Reading a nanobody interface on an acyl carrier protein

A phenylalanine on one of the target's helices is the landmark of this site, an aromatic ring with a lysine beside it and acidic side chains nearby. The target is an acyl carrier protein from Alphaproteobacteria, and the binder is a nanobody. Structures and binding outcomes here are all computed, with nothing measured experimentally.

Target sequence: MAIADVNDILFKLSGIAAEHFGVAGLQLRESTTAADVPGWDSIAHIQLMLRVEEEFGIRFKTVEIGGVQNVGELARRVMDHLRQ

Starting nanobody: QVQLQESGGGSVQAGGSLRLSCVASGSNFRINTADWYRQAPGKQRELVAGIPSSGVANYGDFVKGRFTISRDNAKNTVYLQMDSLKPEDTAVYYCAAIVTRVNRRGSDYWGHGTQVTVSS

Folding the sequences together gives this model.
């Protein structure tokens, strides 16, 4: 099968984030921002991005870590890295 | 090469239980995030459950506490315990995982599927 679509990535990200932020049942949507999730400050964001790199076996560019506007953008960058 | 192989499917009456297994085989690899999907005839594939390497599971809304995903990293195996089965759970169940090998990017692997049939 081919690489998963955006919704598959969102599901996987939701699991990672739920554990990371301690929010059971957290469901991320493309429009979700850090402001929507309790505990998503700048330190937690960096730690989350490192966890995402580990879980998908990818490496973000430095500008990608600090420049994500919403989870949809994050999901698409994960997909792009998996396709390279 | 890494291969995923599902087992444990079969036929069961409504209210029954099944335990699916997904064994990963190959050399020098690690299973990162792993998931179970299902697809019934005439329906779109849907996510059932996922478990990252940390072991904290998440589930599709329709599961409602009936299924449990778990993993045994020493055996390179991912499990789906399915309880309180309903006829609408009838589907082919697929194991999928992001797998990494030393100094390589993560790759998406899928099994061939195992049939689950739940009778009224």
């Amino acid at each position: 099968m081919a690489i998963a679509d955006v919704n598959d990535i969102l599901f996987k990200l939701s699991g990672i984030a739920a554990e990371h932020f301690g929010v059971a049942g957290l469901q991320l949507r493309e429009s979700t921002t850090a402001a929507d999730v309790p505990g998503w400050d700048s330190i937690a964001h960096i730690q989350l991005m490192l966890r995402v790199e580990e879980e998908f076996g990818i490496r973000f560019k430095t500008v990608e870590i600090g420049g994500v506007q919403n989870v949809g953008e994050l999901a698409r960058r994960v997909m792009d890295h998996l396709r390279q | 090469q890494v291969q995923l192989q599902e087992s444990g499917g079969g036929s069961v009456q409504a209210g029954g239980s099944l335990r699916l297994s997904c064994v990963a085989s190959g050399s020098n690899f690690r299973i990162n995030t792993a998931d179970w999907y299902r697809q019934a005839p005439g329906k779109q594939r849907e996510l059932v459950a996922g478990i990252p390497s940390s072991g904290v599971a998440n589930y599709g809304d329709f599961v409602k506490g009936r299924f449990t995903i778990s993993r045994d990293n020493a055996k390179n195996t991912v499990y789906l315990q399915m309880d309180s089965l309903k006829p609408e759970d009838t589907a082919v169940y697929y194991c999928a995982a992001i797998v990494t090998r030393v100094n390589r990017r993560g790759s998406d692997y899928w099994g061939h599927g195992t049939q689950v049939t739940v009778s009224s």

Numbering runs sequentially along each chain, not by an antibody scheme. Every replacement is in the binder, and each candidate is built on and compared with the baseline, the best design so far.

The first candidate has N to Y at position 58 and G to Y at position 106. N58, in CDR2, hydrogen bonds to the target's F11 backbone and lies against F11 and G15, while G106, in CDR3, makes a backbone hydrogen bond with target G57. This variant is predicted to be a weaker binder than the baseline. It has no reliable pose, though rings could plausibly crowd either close approach.

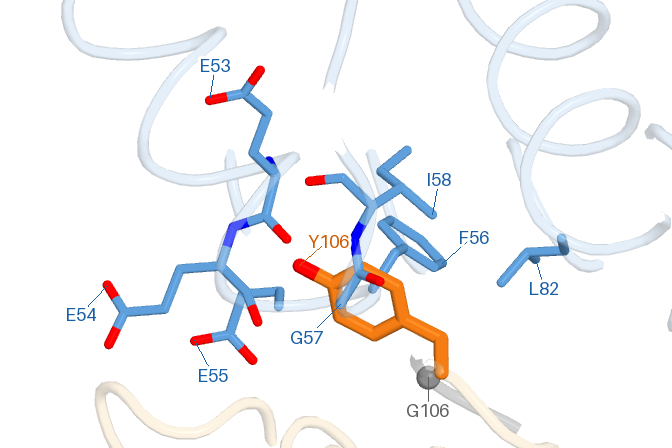
G to Y at position 106, overlaid on the earlier pose near target F56 and G57, with the old side chain gray, the new one orange and target residues blue. In every panel, a dashed line is a polar contact in that particular model; a bond that most other predictions lack is treated as absent in the text.

The same contacts with target F11, G15 and G57 are in play with N to M at position 58 and G to N at position 106. Predicted affinity versus the baseline is lower. The binding geometry is uncertain, but methionine cannot donate asparagine's side-chain hydrogen bond, which may contribute.

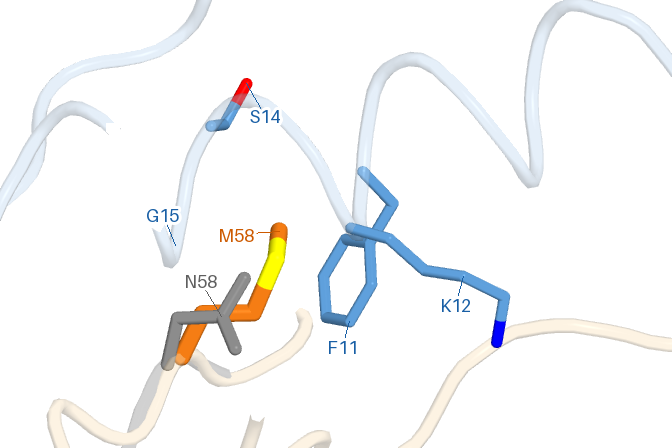
N to M at position 58, overlaid on the earlier pose near target F11 and G15.

Next come I to V at position 98 and T to N at position 100, both in CDR3. I98 rests on target F56 and L82, and T100 only grazes target G57. Here's what the pair does in the model: it lowers affinity. No dependable pose emerges, although valine may be too short for that hydrophobic patch.

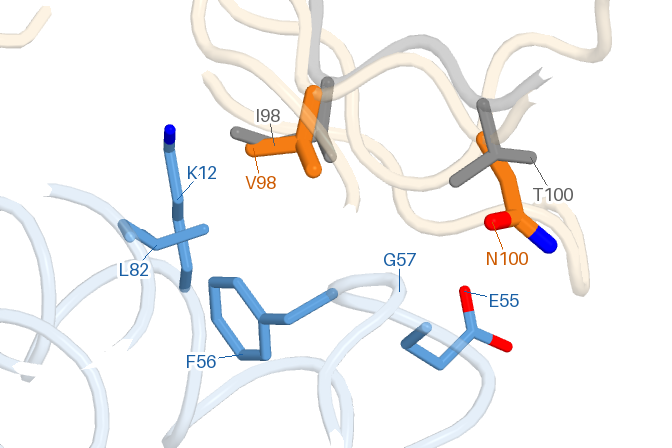
I to V at position 98 and T to N at position 100, near target F56, G57 and L82.

Another candidate combines N to S at position 32 with G to S at position 106. N32, in CDR1, hydrogen bonds to the backbone of target E54 and E55, and G106 pairs with target G57. From what the model says, this likely diminishes binding. The pose is unresolved; serine might lack asparagine's reach or be awkward in place of glycine.

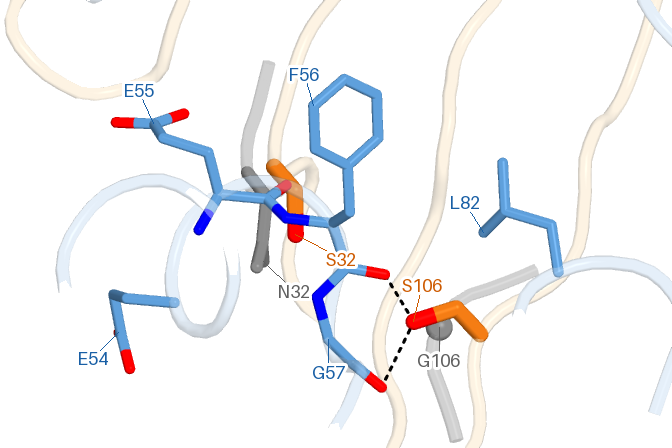
N to S at position 32 and G to S at position 106, near target E54, E55 and G57.

T to G at position 100 removes a side chain that merely brushes target G57. The variant is expected to bind more weakly than the baseline. It cannot be placed reliably, and so faint a contact doesn't explain the loss. Perhaps threonine helps shape the loop.

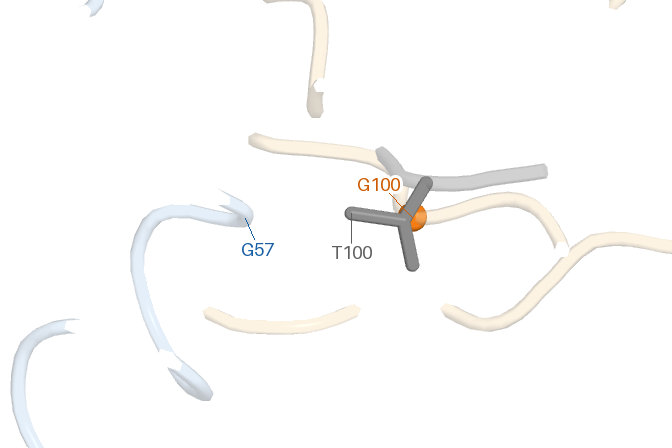
T to G at position 100, near target G57.

T to I at position 33 changes a CDR1 residue in marginal contact with target K12 and E55. Computed affinity versus the baseline is higher, so I33 is carried forward. It packs against target K12, E55 and F56, while binder Y37 and R45 lose their contacts with target D8. Lysine and glutamate have nonpolar stems, and isoleucine probably covers these and the neighboring ring better than threonine does.

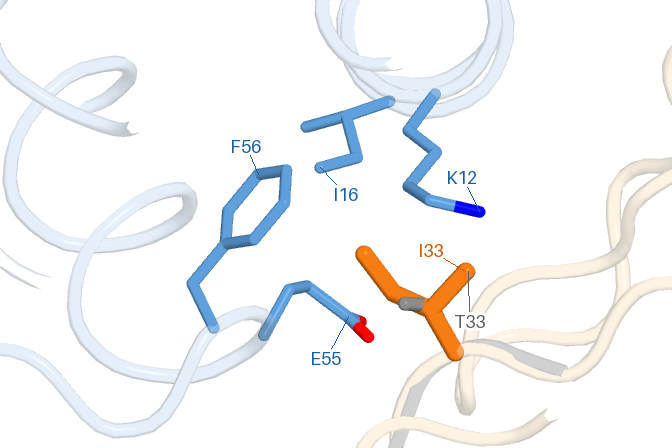
T to I at position 33, among target K12, I16, E55 and F56.

Now take D to E at position 35 with G to D at position 106. D35 forms a salt bridge with target K12, and G106 bonds to target G57. The modelled effect is a large drop in affinity. No trustworthy pose remains. Glutamate keeps the charge but may misplace it, and losing the glycine could matter just as much.

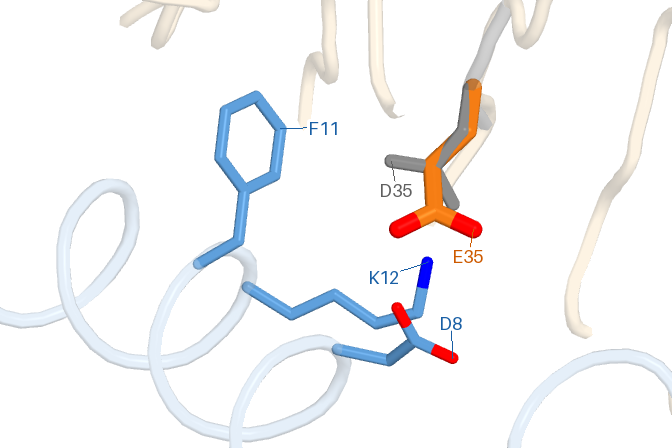
D to E at position 35, overlaid on the earlier pose near target D8, F11 and K12.

In CDR2, S to E at position 54 comes with Y to M at position 59. In this baseline S54 hydrogen bonds to target E19 and R51, while Y59 skims target F11. According to the model, binding likely falls sharply. The pose is uncertain, but repulsion between the new glutamate and target E19 is a reasonable suspect.

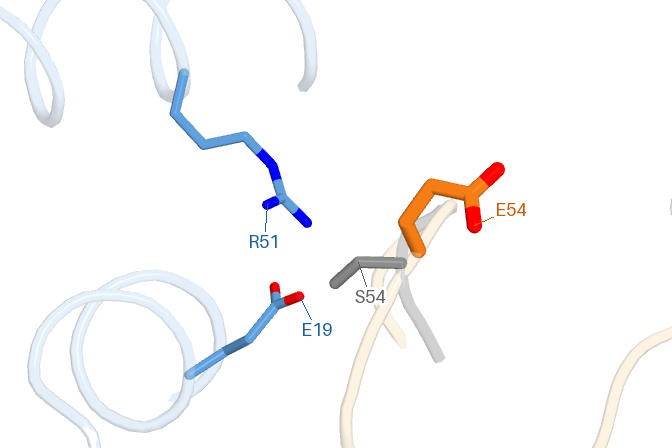
S to E at position 54, near target E19 and R51.

N to V at position 32 and G to S at position 106 revisit the hydrogen bonds to the backbone of target E54, E55 and G57. This variant is predicted to be a much weaker binder than the baseline. It finds no settled pose. Valine's side chain cannot hydrogen bond, though the serine may share the blame.

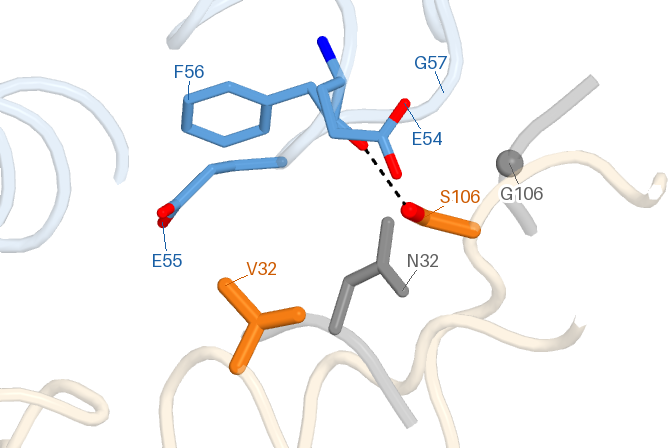
N to V at position 32 and G to S at position 106, near target E54, E55 and G57.

The next pair is N to T at position 58 and Y to Q at position 59. N58 now hydrogen bonds to target Q27 as well as the F11 backbone, and Y59 lightly touches F11. Predicted affinity is far below the baseline's. With no credible pose, the contacts cannot say which replacement is responsible.

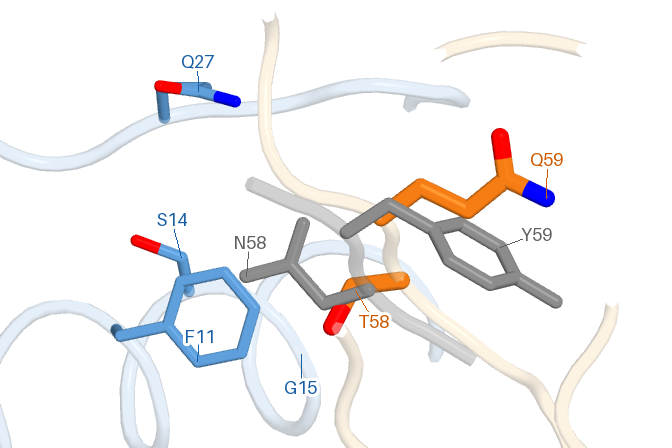
N to T at position 58 and Y to Q at position 59, near target F11 and Q27.

I to W at position 33 is joined by S to G at position 54. I33 sits against target K12, E55 and F56, and S54 bonds to target E19 and R51. In the model, the combination lowers affinity. Its placement is unreliable; tryptophan may overfill the space, and glycine gives up a hydroxyl.

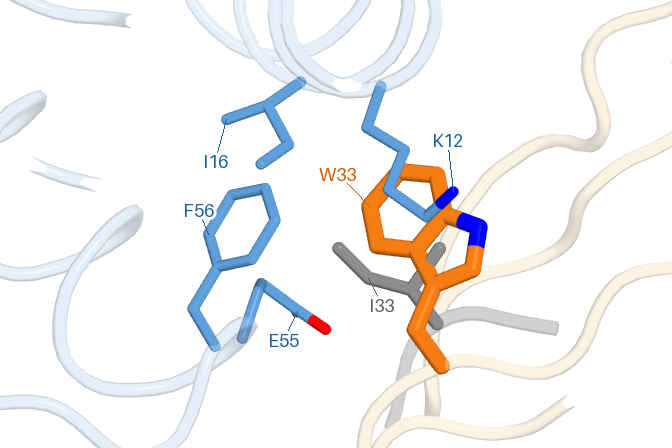
I to W at position 33, among target K12, I16, E55 and F56.

Then come P to L at position 52 and N to V at position 58. P52, in CDR2, only just meets target G15, I16 and E55, while N58 bonds to target F11 and Q27. The model suggests little effect on binding, and the baseline stays. L52 packs against target I16 and E55. V58 still touches F11 but makes no hydrogen bonds, and binder D108 loses its bond to the target's I3 backbone. Better packing may offset the lost polar contacts.

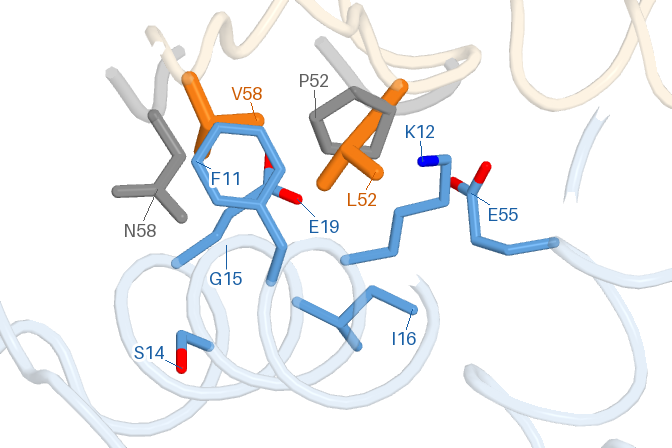
P to L at position 52 and N to V at position 58, near target F11, I16 and E55.

D to G at position 35 and N to Y at position 58 replace the partner of target K12 and a partner of target F11 and Q27. The variant is expected to be a far weaker binder than the baseline. No convincing pose results. Glycine cannot form the salt bridge, and tyrosine may be too bulky.

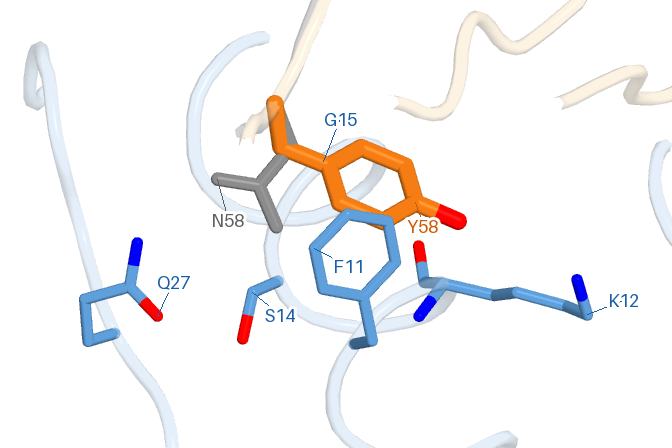
N to Y at position 58, overlaid on the earlier pose near target F11, G15 and Q27.

Another pairing is I to D at position 33 with P to L at position 52. I33 covers target K12, E55 and F56, and P52 grazes target G15, I16 and E55. Computed affinity is much lower than the baseline's. The pose is undetermined, but since leucine was tolerated earlier, suspicion falls on aspartate, a negative charge beside target E55 and F56.

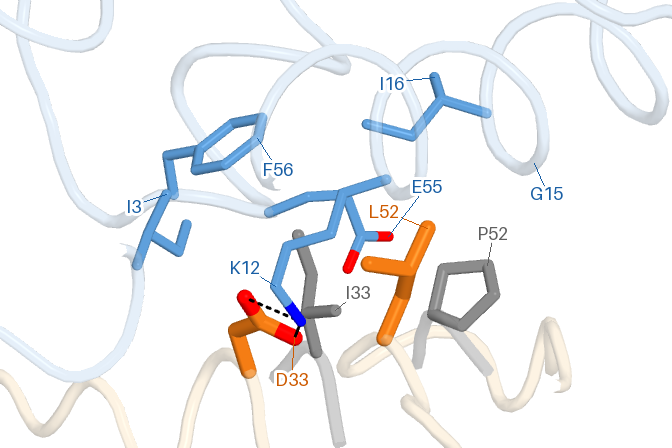
I to D at position 33 and P to L at position 52, near target I16, E55 and F56.

P to L at position 52 also appears with N to Q at position 58, again changing the light contact around target I16 and the hydrogen bonds to target F11 and Q27. Here the model raises affinity by a large margin, and both replacements enter the baseline. L52 packs on target I16, E19 and E55. Q58 lies against target F11 and G15 and hydrogen bonds to both backbones. Binder Y37 regains target D8 and bonds to K12, while binder D108 lets go of target I3.

Only position 58 separates this from the leucine and valine candidate, so glutamine makes that difference, probably because its longer arm brings an amide to the helix backbone. Leucine's own share is not isolated.

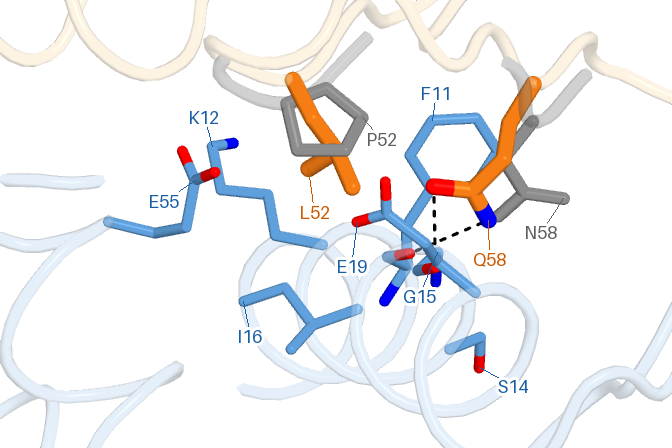
N to Q at position 58 and P to L at position 52, near target F11, G15, I16 and E55.

G to R at position 50 changes a CDR2 residue that scarcely touches target F11. From what the model says, it likely diminishes binding greatly. R50 gains a hydrogen bond to the F11 backbone, but its neighbors rearrange. Binder I33 leaves target F56 and picks up I16 and the E55 backbone, binder I98 meets target K12, and binder Y37 loses target D8 and K12. The bulky arginine seems to disturb more than its new bond repays.

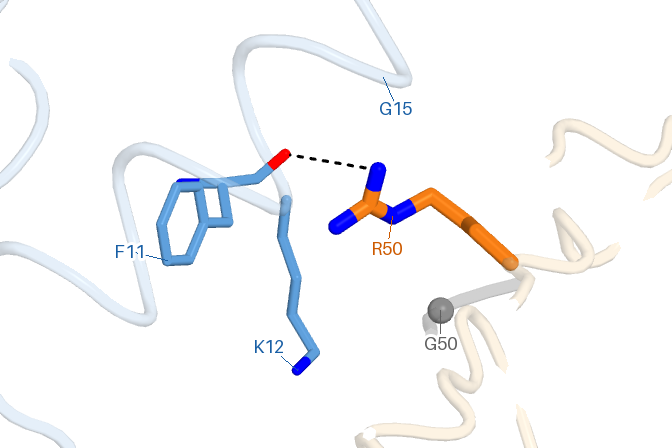
G to R at position 50, near target F11, K12 and G15.

N to P at position 32 comes with D to E at position 108. N32 bonds to the backbone of target E54 and E55, and D108 is barely in reach of target I3. This variant is predicted to bind far more weakly than the baseline. It has no dependable pose, though proline cannot donate hydrogen bonds and could distort CDR1.

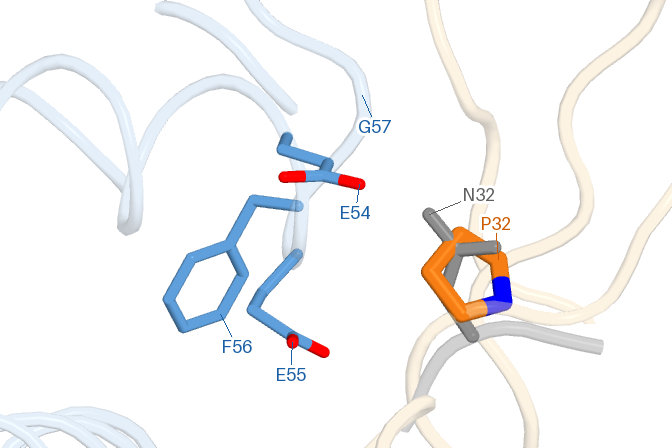
N to P at position 32, near target E54 and E55.

Next are V to S at position 56 and S to R at position 107. V56 leans on target E19, and S107 has no consistent partner. Predicted affinity versus the baseline is higher, and both are kept. S56 still contacts E19, and R107 hydrogen bonds to the backbone of target Q84. A polar residue may suit the glutamate better, or the new bond may help; the two are not tested apart.

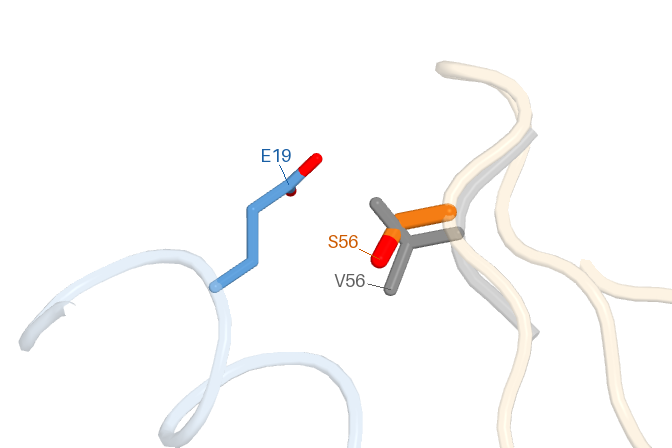
V to S at position 56, beside target E19.

L to E at position 52 swaps out the side chain packed against target I16, E19 and E55. The computed effect is a steep fall in affinity. E52 still touches I16 and E55, bonds to the I16 backbone and forms a salt bridge with target R51, but it sits close to the negative charges of E19 and E55. That repulsion probably outweighs the new bonds.

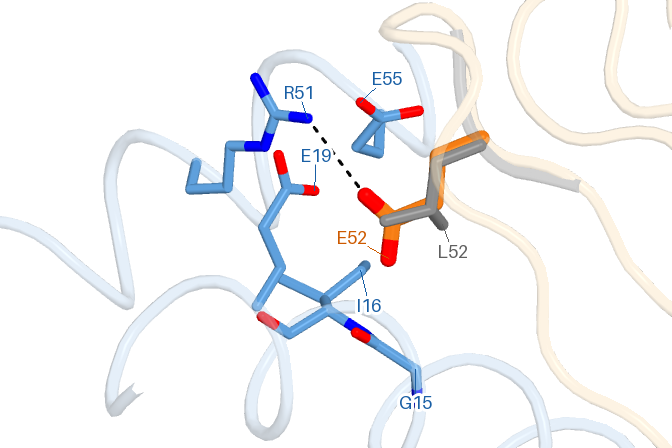
L to E at position 52, among target I16, E19, R51 and E55.

The best design overall carries I33, L52, S56, Q58 and R107. It is predicted to bind far better than the start, with moderate confidence in the modelled interface.

Final sequence: QVQLQESGGGSVQAGGSLRLSCVASGSNFRINIADWYRQAPGKQRELVAGILSSGSAQYGDFVKGRFTISRDNAKNTVYLQMDSLKPEDTAVYYCAAIVTRVNRRGRDYWGHGTQVTVSS

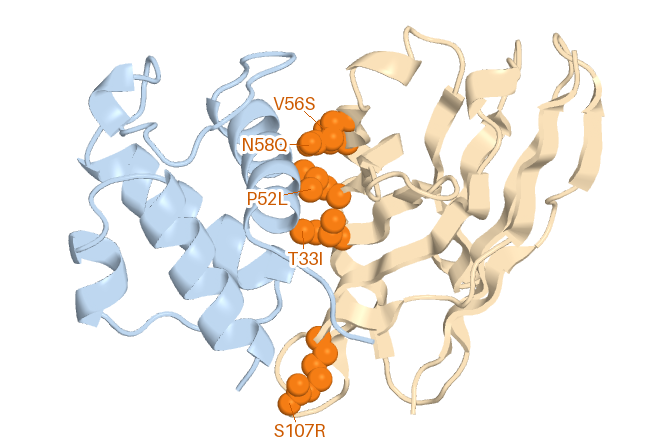
The final complex, with the target pale blue, the binder pale orange and side chains that differ from the start as orange spheres.

For this target, the predictions favor medium-sized aliphatic side chains at binder position 33, against target K12, E55 and F56, and at 52, against target I16, E19 and E55. They favor glutamine at 58, reaching the backbone of target F11 and G15. Binder S56 by target E19 and R107 by target Q84 are supported as a pair.

The predictions also favor keeping binder N32 for the target's E54 and E55 backbone, D35 for target K12, S54 for target E19, I98 for target F56 and L82, and G106 for target G57, though all were changed only in pairs. Binder Y37, R45, L47 and S53 contact target D8, F11 or E55 but remain untested. What the model disfavors is negative charge near target E19 and E55, arginine at binder position 50 and glycine at 100, and large rings at 33, 58 or 106 look risky too.